The target was the bacterial ethanolamine utilization protein EutM.

Target sequence: MSSDALGLIETRGLIGSIEAADAMVKAANVVLVGKEQVGGGLVTVMVRGDVGAVKAATDAGAESAAKVGEVISVHVIPRPHAEVEAILPRPASQTEKTLTLDFSADEGEDSAE

Starting minibinder sequence: SEGYSEEAREILREARKILEAYERMPKEERDEYSYYYGKSPEPPWIRGLRTIFRFFAGRLRRRGQEEAAEELERALEEFIARQ

The two are predicted to dock like this:
């Protein structure tokens, strides 16, 4: 049950990125991976979850962010469930403390899941 | 060889899995979940890959992992060049 898509919203400026993140997590069952300022005033926010949730989150996030800032791009990156499990076989019986894409929230991720 | 942290190794591994997933995906399907609001000479799925890799490279650089960030960026450019 860990087939995660990734959703990304890139804004010009921090204000839009904060609004995007808030709207995304309120709109659907997604987990905030983090926020990165990537230069030139651009900020990217990433979430993960199933593809339907990620699509709903990015739609809501982009709409809300556009009210307070400039949205540059929106992307959903699908990740096939079967291929991910084949490439990265997890010990099904244990939860591993592994490095994940959610570095800014690793303590919360490990303890909650 | 710079002594990548476990975090950096995991980021590079996850990034590689993303590229492998796209490599297996038919090109006609790659834009199904990606779109870009601006004008670009590149397809939306390539812009999406650049955005996610920039996210990861930024995180690596904040952790002092400059060589890993450069490796990540090279891997993406080599992948795109093969498309």

All structures and outcomes described here were computed predictions, not measurements.

Predicted binding to the target after p.Ile18Leu was reduced. In the binder's first helix, Ile18 had only grazed target Leu6 and Ile77, whereas leucine lay against target Val84. The binder shifted, bringing its Tyr36 and Thr51 onto target His75 and its Phe56 onto target Ile87. These added contacts did not explain the loss, though the differently branched side chain may have seated the helix less well. The starting design remained the running best.

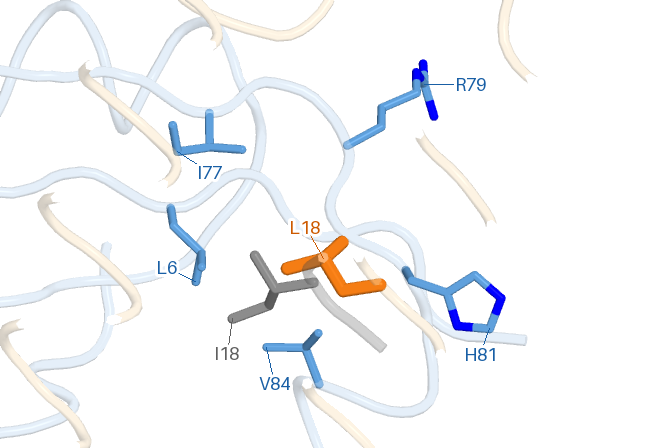
The p.Ile18Leu site, with the old side chain in gray, the new one in orange, and target Leu6, Ile77 and Val84 among the residues in blue. Here and below, any dashes link polar atoms that lie close in one sampled model; a bond that most other predictions lack is treated as absent in the text.

With p.Glu10Arg + p.Tyr37Pro in place, the target was predicted to be engaged better than by the running best. Binder Glu10, in the first helix, had rested on target Leu99, while arginine found no lasting partner. In the loop after the binder's strand, proline traded the tyrosine's contacts with target Val71 and Val74 for Ile72 and Ser73. Its ring may have stiffened the loop, but neither substitution could be credited alone. Both were carried forward.

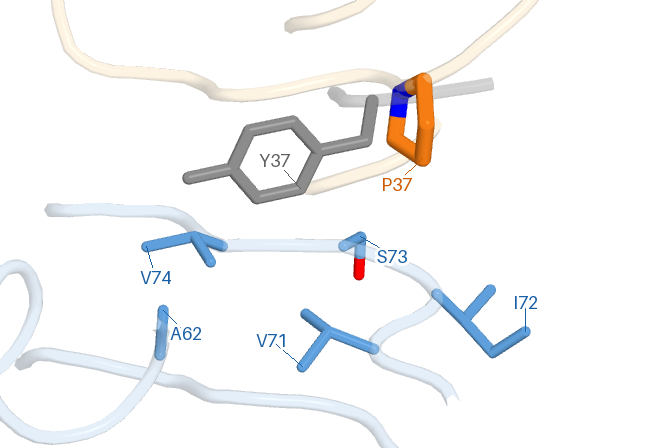
The p.Tyr37Pro site beside target Val71, Ile72, Ser73 and Val74.

The design carrying p.Gly58Ala outperformed the running best in predicted binding. Gly58, in the binder's second helix, had made only glancing contact with target Glu36, and the added methyl group settled against target Val38. Binder Tyr22 also gained contact with target Ile77. Alanine probably helped by covering a little hydrophobic surface and by favoring the helix more than flexible glycine did. The substitution was kept.

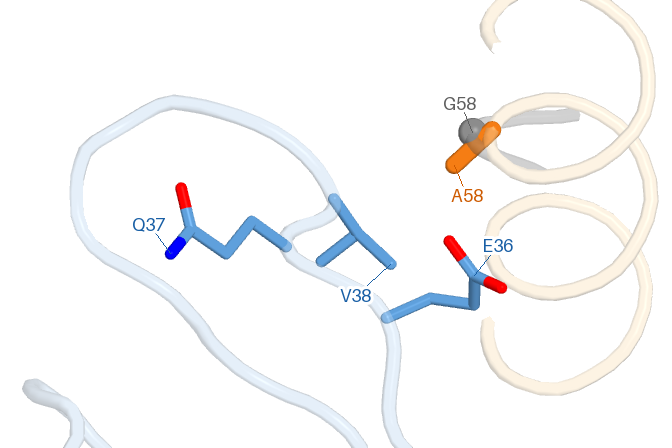
The p.Gly58Ala site with target Glu36, Gln37 and Val38.

As far as predicted binding went, p.Glu6Asn + p.Arg24Leu was neutral. Both positions lay in the binder's first helix. Residue 6 had no persistent contact in either form, and leucine gave up only the faint touch of Arg24 on target Pro80. Little of the interface seemed to depend on either side chain, and the pair was not adopted.

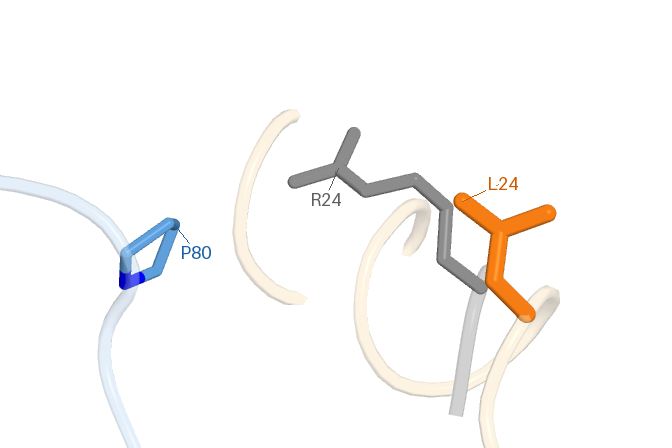
The p.Arg24Leu site near target Pro80.

When p.Phe55Ala was introduced into the running best, modelled binding declined. From the binder's second helix, the phenylalanine ring had spread across target Gly34, Lys35, Glu36, Thr44 and Met46, all in strands. Alanine still reached Glu36, Thr44 and Met46, but the binder moved and its Thr51 left target His75. A glycine leaves room on the face of a sheet, which the flat ring probably filled as a methyl group could not. Phe55 stayed.

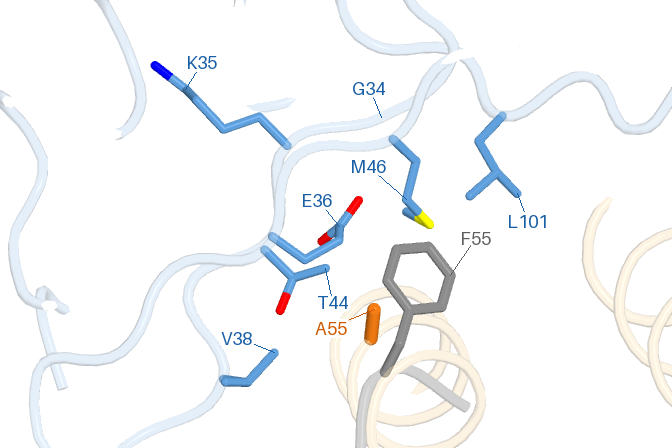
The p.Phe55Ala site over target Gly34, Lys35, Glu36, Thr44 and Met46.

When it came to p.Glu14Leu + p.Phe55Ile, predicted binding got far worse. The first substitution removed the charge with which Glu14, in the binder's first helix, had formed a salt bridge to target Arg79. The second took the aromatic ring off the target's sheet. The binder could no longer be placed reliably, so there were no new contacts to interpret, and this design alone could not apportion the damage. Both were discarded.

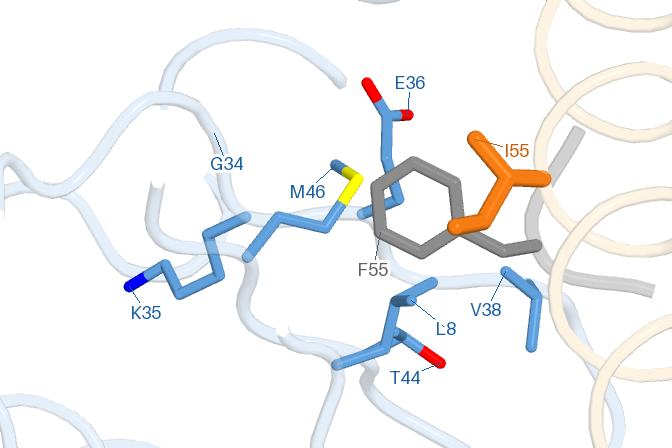
The p.Phe55Ile site with target Leu8, Gly34, Glu36, Thr44 and Met46.

Computed binding after p.Gly48Val was reduced. Gly48, in the binder's second helix, had lain just within reach of target His75 and Ile77, and valine pressed against both. The binder repositioned: its Arg59 gained a hydrogen bond to the backbone of target Val33, but its Tyr33 lost the main-chain hydrogen bond to target Val76. The extra bulk probably acted as a wedge, making local contact at the expense of strand pairing. Glycine was retained.

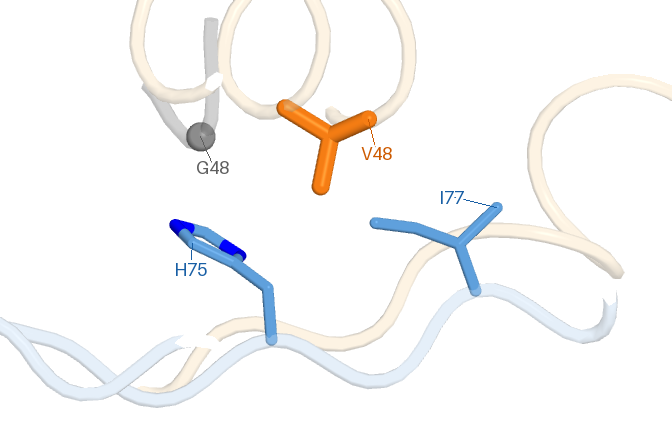
The p.Gly48Val site facing target His75 and Ile77.

With p.Pro37Val in place, the target was predicted to be engaged about as well as by the running best. There, the binder's loop proline had only brushed target Ile72 and Ser73. Valine, which has the amide hydrogen that proline lacks, lay against Ile72 and formed a main-chain hydrogen bond with it. That gain may have been offset by a looser loop. Proline stayed in the design.

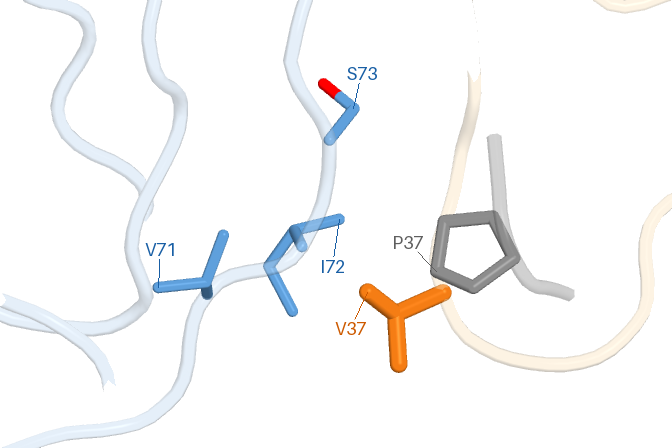
The p.Pro37Val site alongside target Val71, Ile72 and Ser73.

The design carrying p.Arg9Lys roughly matched the running best in predicted binding. Neither side chain at this position in the binder's first helix held a contact with the target, and the positive charge was conserved, so the interface presumably saw little difference. The substitution was not carried forward.

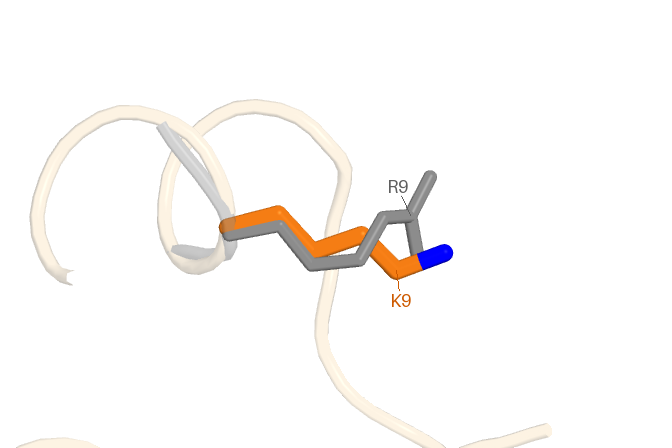
The p.Arg9Lys site, with the earlier binder superposed on the new model and no target residue near enough to draw.

For modelled binding to the target, p.Arg47Tyr was neutral. Arg47, in the binder's second helix, had scarcely reached target His75. Tyrosine lay against target Glu10, Ser73 and His75 and made a hydrogen bond to that glutamate. The richer contacts did not explain the flat result; perhaps the cost of stripping water from polar groups cancelled their benefit. The running best kept its arginine.

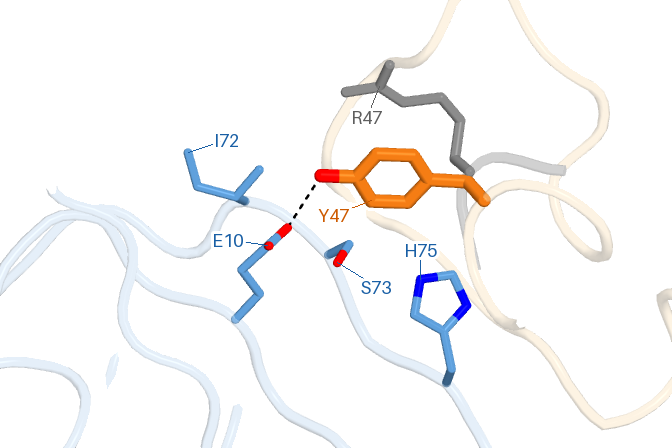
The p.Arg47Tyr site with target Glu10, Ile72, Ser73 and His75.

When p.Tyr35Phe + p.Phe55Ile was introduced, predicted binding declined steeply. Tyr35, in the binder's strand, had paired with target Val74 through the main chain, an interaction that in principle needs no side-chain hydroxyl. No trustworthy placement of the binder emerged to show whether it survived. Suspicion fell on Ile55, shared with the earlier design that also could not be placed, although the pair did not isolate it. Neither substitution was kept.

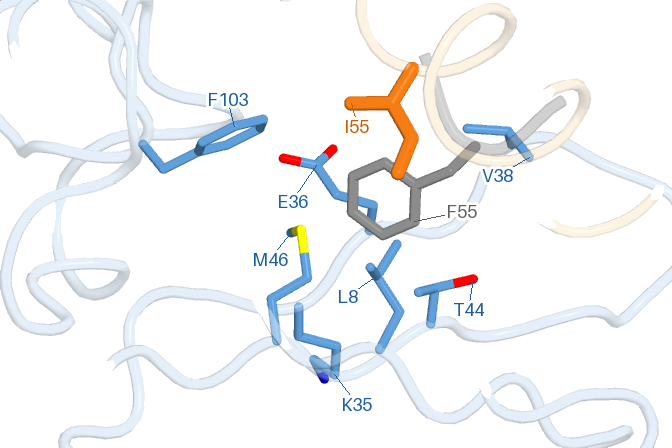
The p.Phe55Ile site among target Lys35, Glu36, Thr44, Met46 and Phe103.

As for p.Tyr33Lys + p.Phe55Val, computed binding got far worse. Tyr33, in the binder's strand, had lain against target Lys55, Val76 and Pro78 and paired with the backbone of Val76, which lysine merely skimmed. Binder Val55 kept target Glu36 and Thr44 but lost Gly34, Lys35 and Met46. Binder Ala58 also left target Val38, and new contacts from binder Glu14 to target Ile87 and binder Arg62 to the backbone of target Gln37 did not compensate. Both aromatic losses plausibly contributed, and the design was dropped.

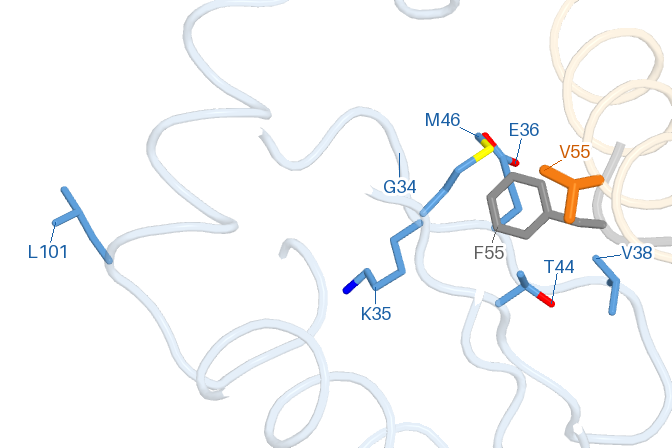
The p.Phe55Val site over target Gly34, Lys35, Glu36, Thr44 and Met46.

Predicted binding after p.Phe55Asp was greatly reduced. In place of the ring's broad contact with the sheet, the binder now held a carboxylate close to the like charge of target Glu36. It shifted, separating its Glu14 from target Arg79, its Ala21 from target Pro80 and its Thr51 from target His75. Repulsion probably compounded the loss of hydrophobic cover, and the substitution was rejected.

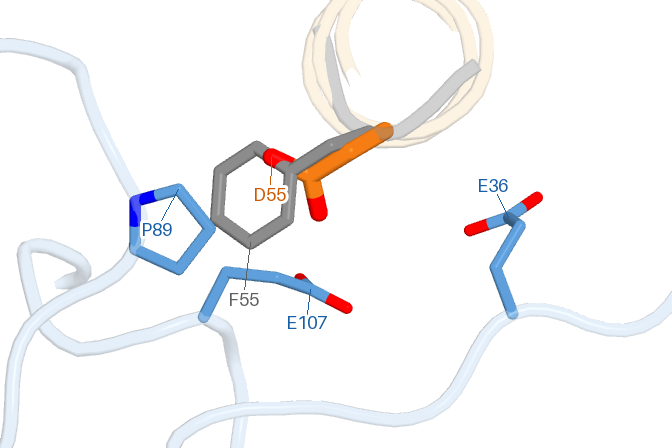
The p.Phe55Asp site with target Glu36, Pro89 and Glu107, the earlier binder superposed on the new model.

With p.Phe56Ser + p.Arg59Pro in place, the target was predicted to be engaged far worse than by the running best. In the binder's second helix, Phe56 had contacted target Met46 and Phe103, and Arg59 had formed a salt bridge with target Glu36. In the rearranged complex, serine hydrogen-bonded to the backbone of target Ile87 and proline met target Pro89, while binder Glu14, Thr51 and Ala58 lost target Arg79, His75 and Val38, respectively. Proline may have distorted the helix, but that could not be separated from losing the ring and the charge. Neither was kept.

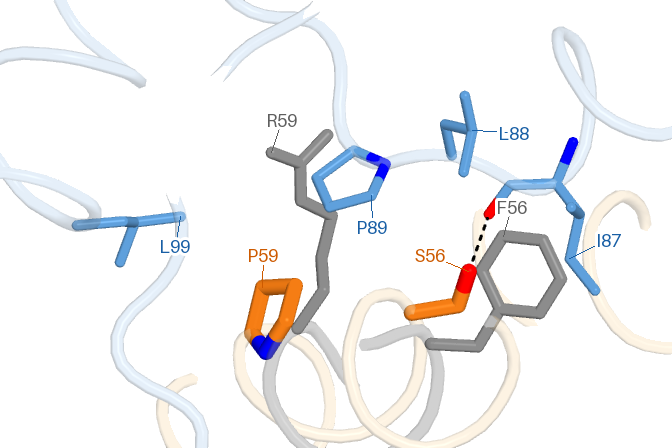
The p.Phe56Ser + p.Arg59Pro sites with target Ile87, Leu88, Pro89 and Leu99, the earlier binder superposed on the new model.

The design carrying p.Phe55Ile alone fell far below the running best in predicted binding. Without the ring spanning target Gly34, Lys35, Glu36, Thr44 and Met46, the binder again had no reliable placement, so this substitution was sufficient to account for both earlier losses that included it. Alanine had cost less, so hydrophobic bulk was evidently not enough. Isoleucine's beta-branch probably fitted poorly between helix and sheet. Phenylalanine remained.

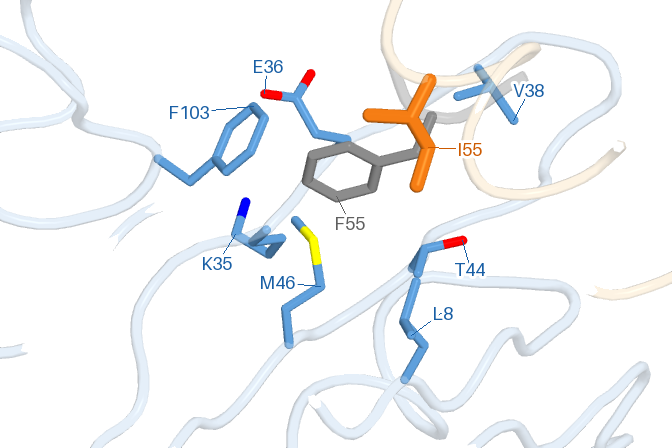
The p.Phe55Ile site with target Leu8, Lys35, Glu36, Val38, Thr44 and Met46.

As far as predicted binding went, p.Ile52Leu was beneficial. In the binder's second helix, both side chains sat on the same hydrophobic patch of target Leu6, Leu8, Met46 and Ile77, so a change of partners did not explain the gain. Leucine branches farther from the backbone and favors helices more, and it may have fitted the patch with less strain. It was kept.

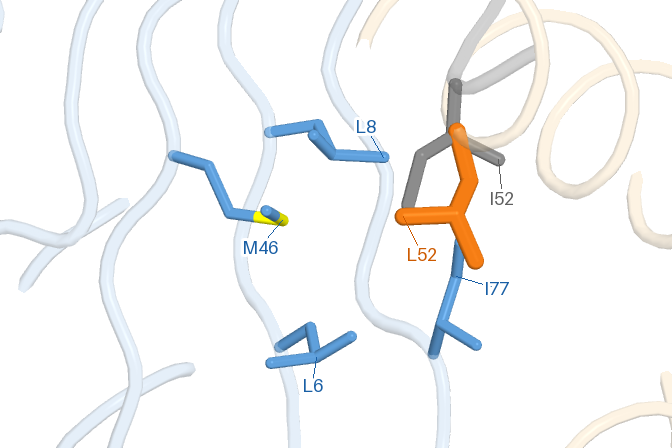
The p.Ile52Leu site against target Leu6, Leu8, Met46 and Ile77.

The best design overall carried p.Glu10Arg + p.Tyr37Pro + p.Ile52Leu + p.Gly58Ala. Its predicted binding was far better than that of the start, and its interface was modelled with confidence.

Final sequence: SEGYSEEARRILREARKILEAYERMPKEERDEYSYYPGKSPEPPWIRGLRTLFRFFAARLRRRGQEEAAEELERALEEFIARQ

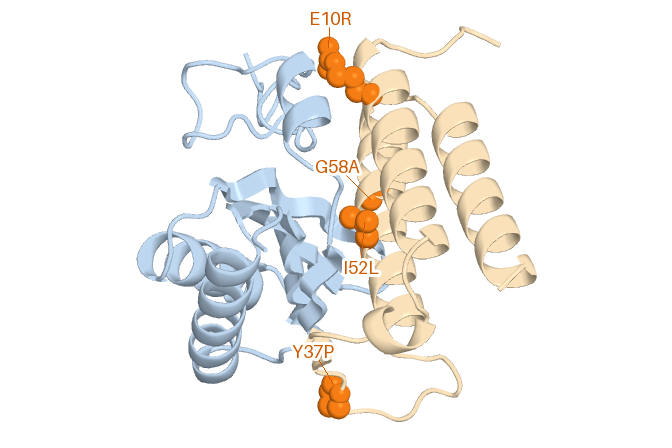
The whole final complex, with the target in pale blue, the binder in pale orange and the side chains that differ from the start as orange spheres.

The predictions favored a binder that laid a helix across the target's sheet and paired a strand with its edge. On that helix, position 55 called for phenylalanine, whose flat ring covered target Val33 through Glu36, Thr44 and Met46. Leucine suited position 52 over target Leu6, Leu8, Met46 and Ile77, alanine suited position 58 against target Val38, and glycine did better than valine at position 48. Around this core, binder arginines met target acids: Arg54 with Glu10, Arg59 and Arg62 with Glu36, and Arg63 with Glu107. Binder Tyr33 and Tyr35 paired with the backbone of target Val76 and Val74, and binder Glu14 bridged to target Arg79, though none of these residues was tested singly.

The predictions disfavored small, beta-branched or acidic residues at binder position 55, as well as the combinations that put lysine at 33, or serine at 56 with proline at 59. They were indifferent to the exchanges tried at 6, 9, 24 and 47, and to proline versus valine at 37. Extra contacts did not in themselves improve a design; the favored changes were those that left the binder's seating and strand pairing intact.